Side-chain edits to a minibinder against dynein axonemal light chain 1

A tryptophan on a β-strand is the lone aromatic residue at the site studied here on dynein axonemal light chain 1. The binder is a 68-residue miniprotein. All structures and changes in binding are computed predictions, and none is a laboratory measurement.

Target sequence: MDSRKLSLSTNNIDKIAGISGMKNLKILALGRNNIKFLTGLDAVAETLEQLWISYNLIEKLNGIEKLQKLKIFYASNNKIKDWTEVARLGNLPLLEDLLLKGNPIKRDDMDMEVYKREVIKRVPTLQILDGEFVAGYEDEDENDDDGDEGENKED

Starting binder: EPPKFEVVLAEDGSLVILLRDEDGEIAFMMVVAPDKTEEEYAANLAEARRMGADIPESVTAEKILARR

Predicted starting complex, target first:
């Protein structure tokens, strides 16, 4: 028995509940639901490596930091708009693959290159952002500003 | 014996897709609510395959919906 996988995608779920019996769960898909909060994941936090939760209503990522083994976080098309929420992902030591496209954090008037650099700055473990290798962005422009807060390019 | 693929119709009309490993343990489970379109079912099947579930390619959303 390798990896246990559960999909509850497209089920009109608004609250994550009832997954405590899934021991050794590695991959959880909750896409296309009505989820606003990441509560209810404590029971699988010790094993979960992938959380696919795109097309929900998530604005805040409180609780994501408990998923210390998380390698893949797919949260495209949610309601994430505050950079402090993206910064929470920097507390995940193994996070390699992040999908955030379709969230308000990437404003329509924001340059895509700026958006990607701001994410990579806050989540240094990333290897893939929105389906693209991060190395392509770091190799082209290594601005070592260290994120001394308040550095805003024109948006 | 090879991994077993099952489709179970729940009381509320949801379809539960199960794949068991060689030891009979559930390796993959997918629940799909009854009010979903064939296109949504097809998207869920594609997602399951991307997750690594060994759902036979002959299994389509149309065939799953016919179990109702």
């Amino acid at each position: 028995m390798d990896s246990r996988k559960l999909s509850l995608s497209t089920n009109n779920i608004d609250k994550i509940a009832g997954i405590s019996g899934m021991k050794n769960l590695k991959i959880l898909a909750l896409g296309r639901n009505n989820i606003k909060f990441l509560t209810g994941l404590d029971a699988v936090a010790e094993t979960l490596e992938q959380l696919w939760i795109s097309y929900n209503l998530i604005e805040k990522l409180n609780g994501i930091e408990k998923l210390q083994k998380l390698k893949i976080f797919y949260a495209s098309n949610n309601k994430i708009k505050d950079w402090t929420e993206v910064a929470r992902l920097g507390n995940l030591p193994l996070l390699e693959d992040l999908l955030l496209k379709g969230n308000p954090i990437k404003r329509d008037d924001m340059d895509m290159e700026v958006y990607k650099r701001e994410v990579i700055k806050r989540v240094p473990t990333l290897q893939i952002l929105d389906g693209e290798f991060v190395a392509g962005y770091e190799d082209e422009d290594e601005n070592d500003d260290d994120g001394d807060e308040g550095e805003n390019k024109e948006d | 014996e090879p991994p077993k693929f099952e489709v179970v119709l729940a009381e509320d009309g949801s379809l539960v897709i199960l794949l068991r490993d060689e030891d009979g343990e559930i390796a993959f489970m997918m629940v799909v609510a009854p009010d979903k379109t064939e296109e949504e079912y097809a998207a869920n099947l594609a997602e399951a395959r991307r997750m690594g579930a060994d759902i036979p390619e002959s299994v389509t959303a149309e065939k799953i919906l016919a179990r109702r």

The binder's third strand pairs with the target through backbone hydrogen bonds from Ala27, Met29 and Val31 to target Lys5 and Ser7. Its first helix reaches from target Thr10 to the tryptophan, Trp52. Each variant is made from the best design so far, called the parent, and every edited residue belongs to the binder.

(1) Ala27 to Gln and Met30 to Leu alter the strand, where Ala27 pairs with target Lys5 and Met30 rests on target Ser7. Predicted affinity decreases sharply relative to the parent. Both contacts persist, but binder Ile26 loses its backbone hydrogen bond to target Arg4, a small change that hardly explains so large a drop.

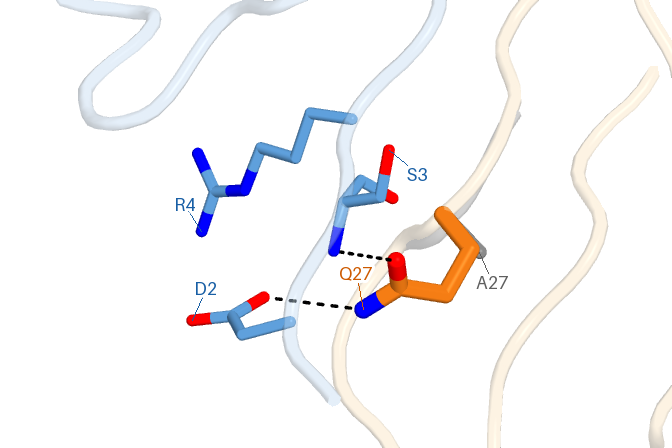
Ala27 to Gln, with the old side chain gray, the new one orange, and target Asp2, Ser3 and Arg4 blue. In every panel, a dashed line is a polar contact in that particular model; the discussion ignores those that don't recur across predictions.

(2) Asp21 to Phe and Ala53 to Gln change loop residues that graze target Met1 and Lys5, respectively. Modelled binding after these edits is much weaker. The binder cannot be placed reliably, and such marginal contacts do not explain why.

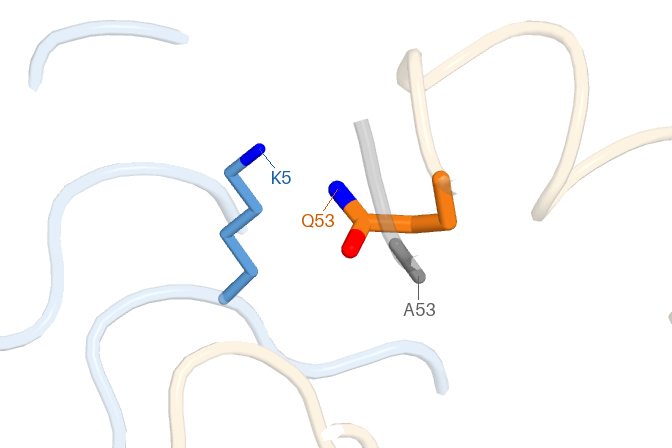
Ala53 to Gln, with target Lys5.

(3) Phe28 to Gly removes a ring lying against target Lys5 and Ser7, while Val31 to Lys replaces a strand residue that touches target Leu8 and bonds through its backbone to Ser7 and Asn11. The binder's predicted hold is weaker. It shifts, with the Lys31 backbone bonding to target Ala29 and Asn33. Losing two hydrophobic, strand-favoring residues may loosen the original pairing.

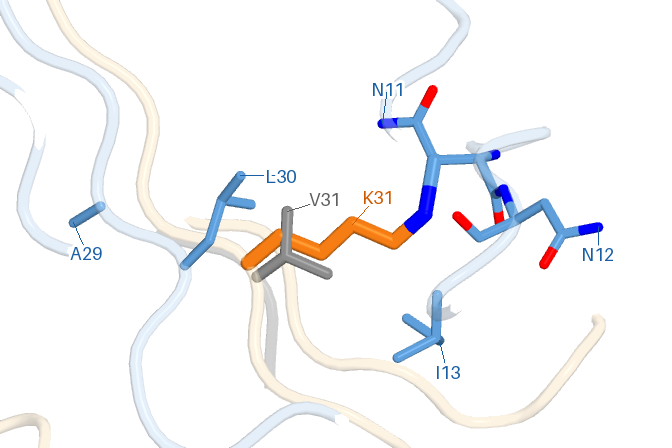
Val31 to Lys, with the parent overlaid on the new pose, near target Asn11, Ala29 and Leu30.

(4) Lys36 to Glu reverses a loop charge that meets target Thr10 and Asn12, and Arg50 to Asn shortens a helix residue lying on target Trp52. Computed affinity falls far below the parent's. In a different pose, Glu36 touches target Arg32 and Asn50 has no lasting partner. Either lost anchor could be responsible.

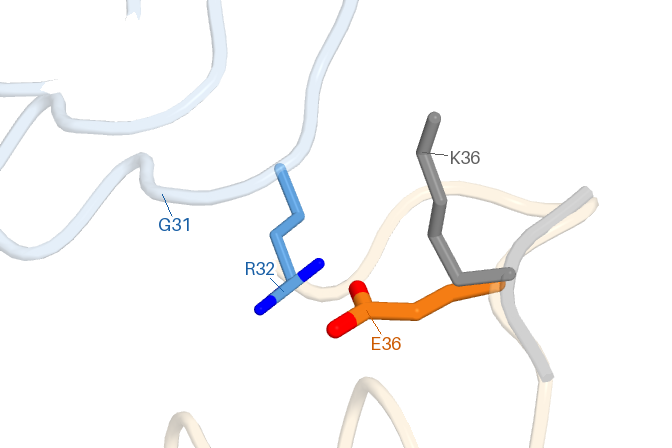
Lys36 to Glu, with the parent overlaid on the new pose, near target Gly31 and Arg32.

(5) Lys36 to Val changes the same loop contact, and Glu47 to Ala removes a helix carboxylate that hydrogen-bonds to target Ser7 and Ser9 beside Trp52. Binding is predicted to be weaker. The binder moves, leaving Val36 brushing target Arg32 and Asn33, and Ala47 without steady contact. Neither new side chain can hydrogen-bond, which probably matters on this polar surface.

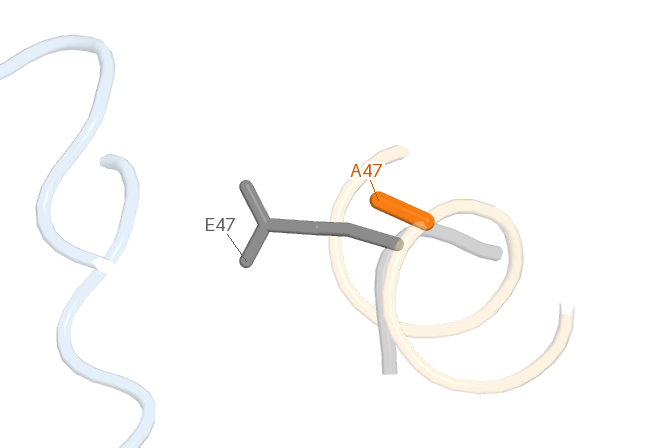
Glu47 to Ala, with the parent overlaid on the new pose and no target residue near enough to draw.

(6) Glu47 to Ser shortens that partner of target Ser7, Ser9 and Trp52, while Gly52 to Asp adds charge to a loop skimming target Lys5. The modelled hold is much weaker, and no dependable pose emerges. Serine may lack the necessary reach, or the loop may need glycine's flexibility.

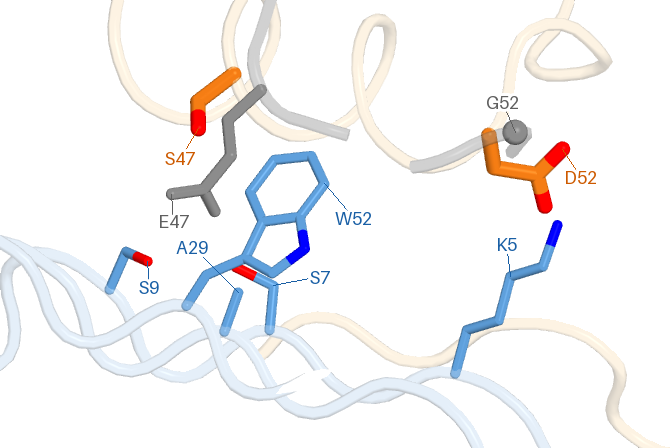
Glu47 to Ser and Gly52 to Asp, with target Lys5, Ser7, Ser9 and Trp52.

(7) Asp21 to Glu lengthens the loop residue near target Met1, and Glu40 to Leu replaces a helix residue resting on target Thr10. Predicted affinity decreases. Glu21 makes no steady contact, while Leu40 still meets Thr10, so the contacts leave the loss largely unexplained.

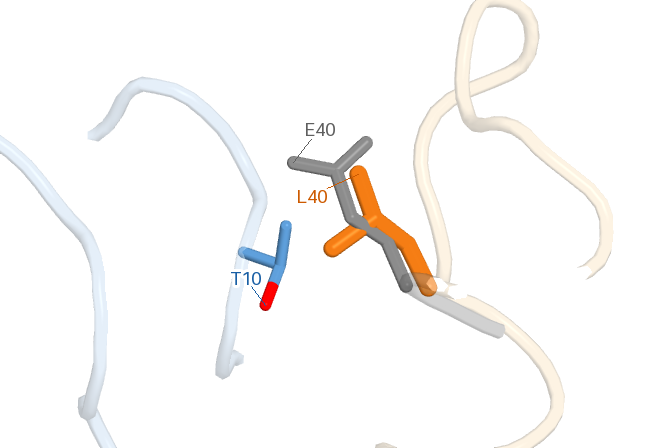
Glu40 to Leu, with target Thr10.

(8) Ala27 to Leu enlarges the strand partner of target Lys5, and Asn44 to Glu replaces a helix residue that hydrogen-bonds to target Thr10 and the Ser9 backbone. Computed binding is weaker. Leu27 now pairs with target Lys26 and Ile27, and Glu44 only grazes target Arg32. The longer side chains may fit the original arrangement poorly.

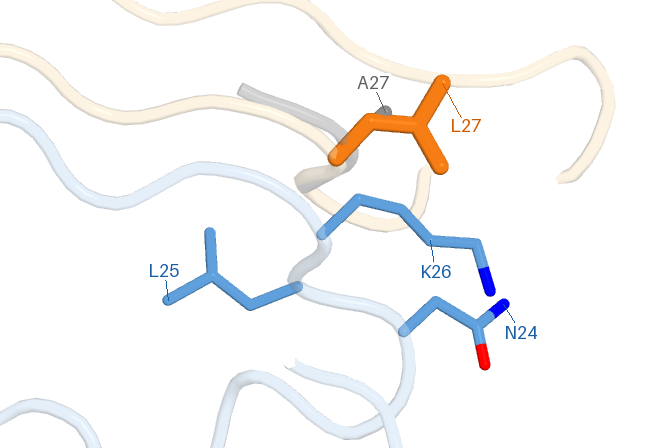
Ala27 to Leu, with the parent overlaid on the new pose, near target Asn24, Leu25 and Lys26.

(9) Asn44 to His puts a ring at the contact with target Ser9 and Thr10, and Arg50 to Phe puts another by target Trp52. The binder's hold is expected to be far weaker. Its placement becomes uncertain, perhaps because rigid rings cannot reproduce the fit of the flexible polar residues.

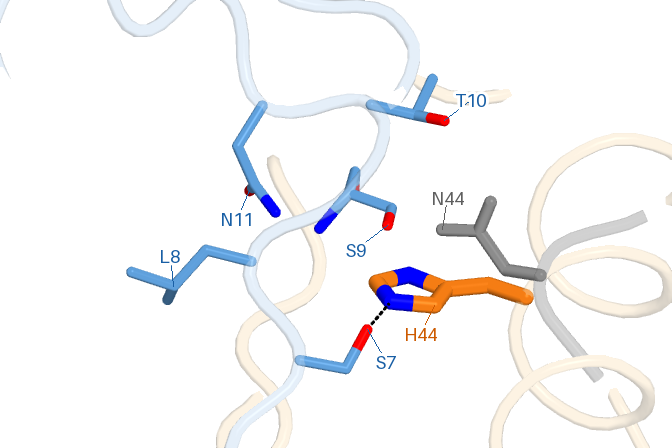
Asn44 to His, with target Ser9, Thr10 and Asn11.

(10) Met29 to Tyr changes a strand residue that pairs with target Lys5 and Ser7 and touches Leu6. Asn44 to Asp adds charge beside target Ser9 and Thr10. Predicted affinity drops steeply, with no reliable pose. Aspartate keeps asparagine's shape, so the bulky tyrosine is the likelier cause, although the edits are not separated.

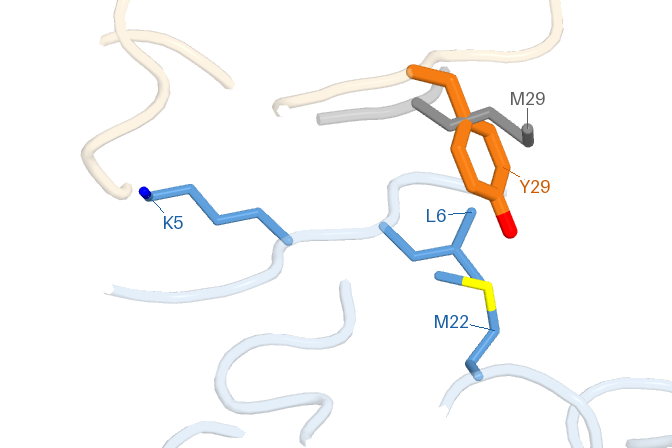
Met29 to Tyr, overlaid on the parent's pose, with target Lys5, Leu6 and Met22.

(11) Ala43 to Tyr enlarges a helix residue with no steady contact, and Asn44 to Asp again alters the partner of target Ser9 and Thr10. Modelled binding is stronger, and both edits pass into the new parent. Tyr43 lies against target Arg32, while Asp44 forms a salt bridge with it, touches Ser9 and keeps the bond to Thr10. A ring and a carboxylate plausibly suit arginine together, though neither can be credited alone. Elsewhere, binder Asp21 gains a salt bridge to target Arg4, binder Ile26 exchanges its Arg4 bond for contact with target Met1 and Ser3, and binder Glu47 releases target Ser7.

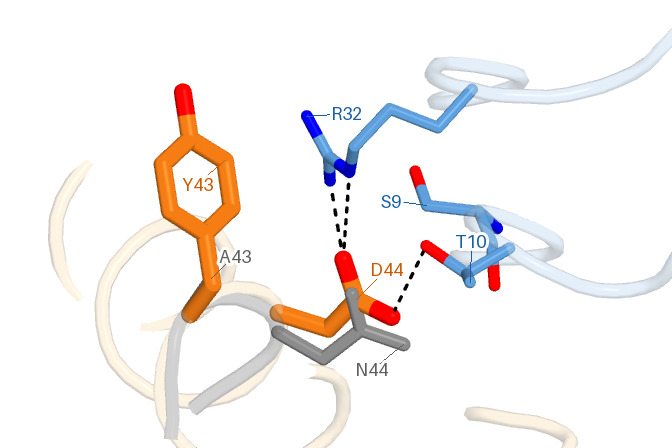
Ala43 to Tyr and Asn44 to Asp, with target Ser9, Thr10 and Arg32.

(12) Phe28 to Asn replaces a residue that covers target Lys5 and Ser7 and bonds through its backbone to Ser3. Tyr43 to Phe removes the hydroxyl from the ring on target Arg32. The predicted hold is much weaker, and the pose is unresolved. As in variant 3, the strand may miss its aromatic side chain, though the hydroxyl could also contribute.

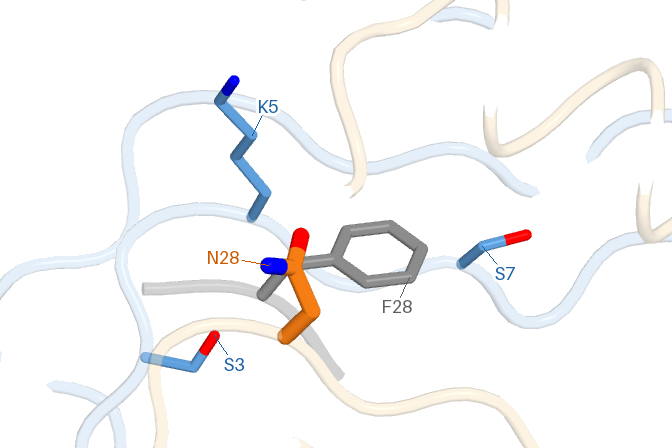
Phe28 to Asn, with target Ser3, Lys5 and Ser7.

(13) Ala27 to Leu and Ala33 to Leu enlarge residues whose backbones bond to target Lys5 and Asn11, respectively. Computed affinity decreases greatly. Leu27 keeps its pairing and reaches target Asp2, while Leu33 touches Asn11 without the hydrogen bond. Binder Asp21 and Ile26 lose their contacts with target Arg4, Met1 and Ser3, suggesting that bulk disturbs both ends of the strand.

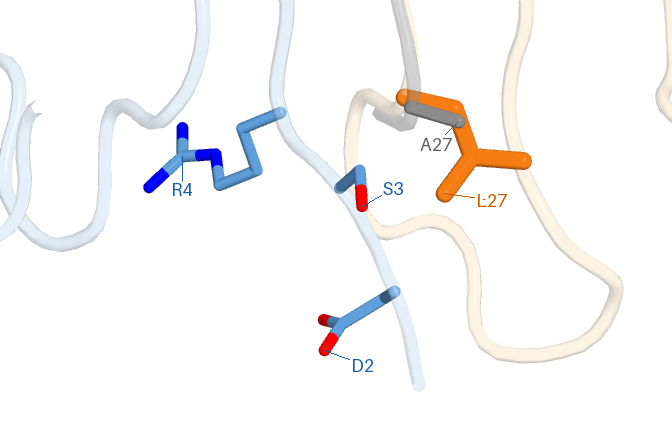
Ala27 to Leu, with target Asp2, Ser3 and Arg4.

(14) Val31 to Ala trims the side chain on target Leu8, and Tyr43 to Phe again alters the ring on target Arg32. Predicted binding is weaker. Ala31 keeps its backbone bonds but loses Leu8, Phe43 stays on Arg32, and binder Phe28 loses its bond to target Ser3. Reduced hydrophobic packing or the missing hydroxyl may be responsible. The pose survives Phe43 here, which points toward Asn28 as the greater problem in variant 12.

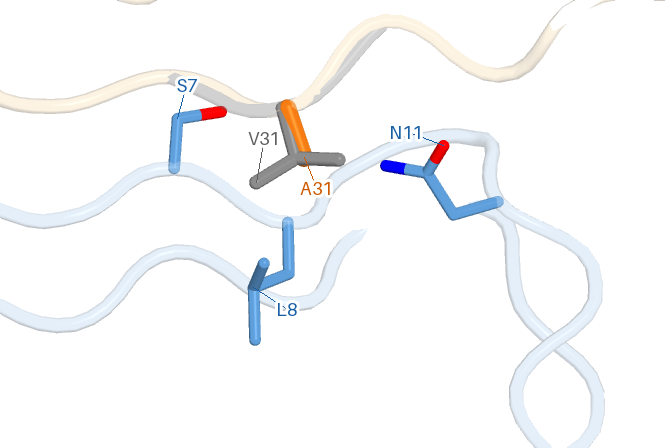
Val31 to Ala, with target Ser7, Leu8 and Asn11.

(15) Lys36 to Glu and Glu47 to Lys exchange charges. In the parent, Lys36 meets target Ser9 and Thr10, while Glu47 engages target Ser9, Arg32 and Trp52. The modelled hold is weaker. The binder repositions, with Glu36 on target Arg32 and Lys47 against target Trp52 and Tyr74, salt-bridged to Asp155. These contacts apparently do not replace the original polar network.

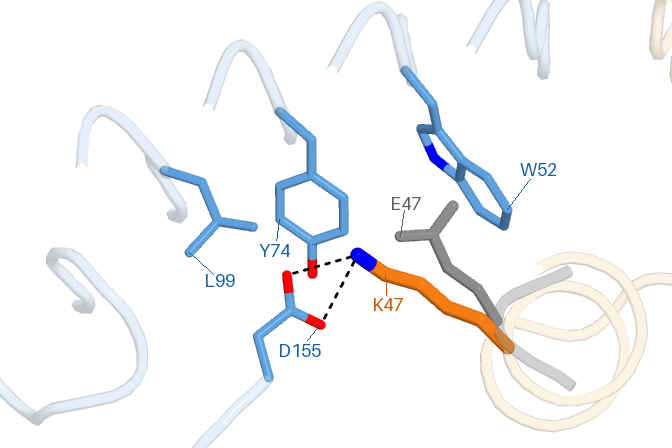
Glu47 to Lys, with the parent overlaid on the new pose, near target Trp52, Tyr74 and Asp155.

(16) Lys36 to Phe and Glu40 to Leu make two neighbors of target Thr10 hydrophobic. Predicted affinity falls far below the parent's. Both new residues settle on target Arg32 in an altered pose. Phenylalanine cannot supply lysine's hydrogen bond to the target Ser9 backbone, which may help release this loop.

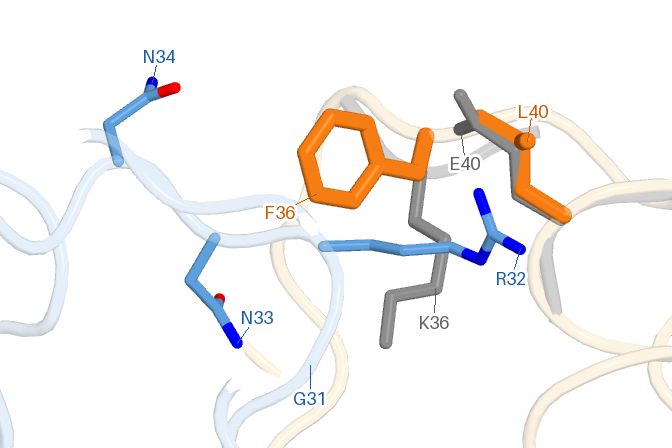
Lys36 to Phe and Glu40 to Leu, with the parent overlaid on the new pose, near target Arg32 and Asn33.

(17) Met30 to Gln changes the strand residue on target Ser7, and Ala53 to Val enlarges the loop residue skimming target Lys5. Computed binding is stronger, and both edits are kept. Their contacts stay the same, but binder Lys36 gains hydrogen bonds to target Asn11 and the Thr10 backbone, while binder Phe28 loses its bond to target Ser3. Glutamine may suit the polar surroundings, although the contacts do not show which edit helps.

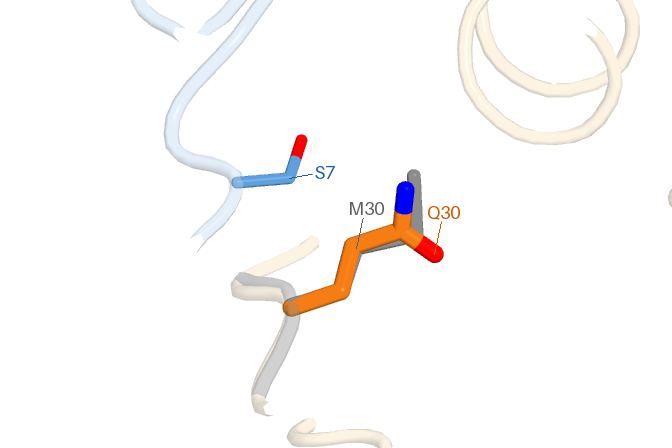
Met30 to Gln, with target Ser7.

Variant 17 is the best design overall and is predicted to bind far more strongly than the start. It carries Met30 to Gln, Ala43 to Tyr, Asn44 to Asp and Ala53 to Val.

Final binder: EPPKFEVVLAEDGSLVILLRDEDGEIAFMQVVAPDKTEEEYAYDLAEARRMGVDIPESVTAEKILARR

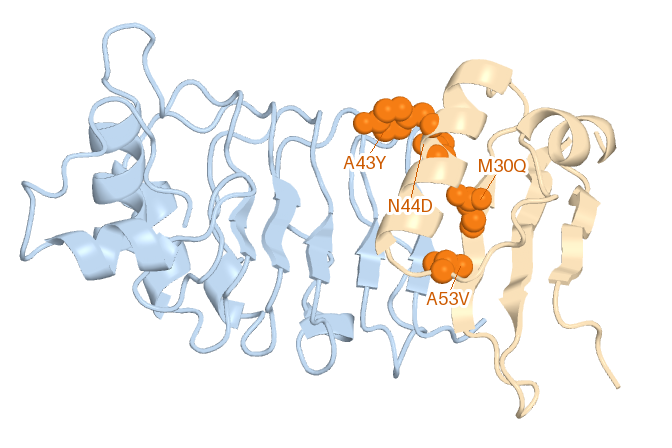
The final complex, with the target pale blue, the binder pale orange and side chains that differ from the start as orange spheres.

The predictions favor a binder strand paired with target Lys5 and Ser7, with small residues at positions 27 and 33, an aromatic ring at 28, methionine at 29 against target Leu6, and valine at 31 against target Leu8. Glutamine at 30 is favored together with valine at 53. Along the target loop from Ser9 to Asn11, they favor polar binder residues, namely lysine at 36 and carboxylates at 40, 44 and 47. Binder Tyr43 and Asp44 jointly engage target Arg32, binder Asp21 pairs with target Arg4, and the long side chains of binder Glu47, Arg50 and Met51 cover target Trp52. Because the edits come in pairs, each individual preference remains an inference. Within that limit, the predictions argue against crowding the strand's small residues, stripping its hydrophobic side chains, and removing or reversing the charges at binder positions 36 and 47.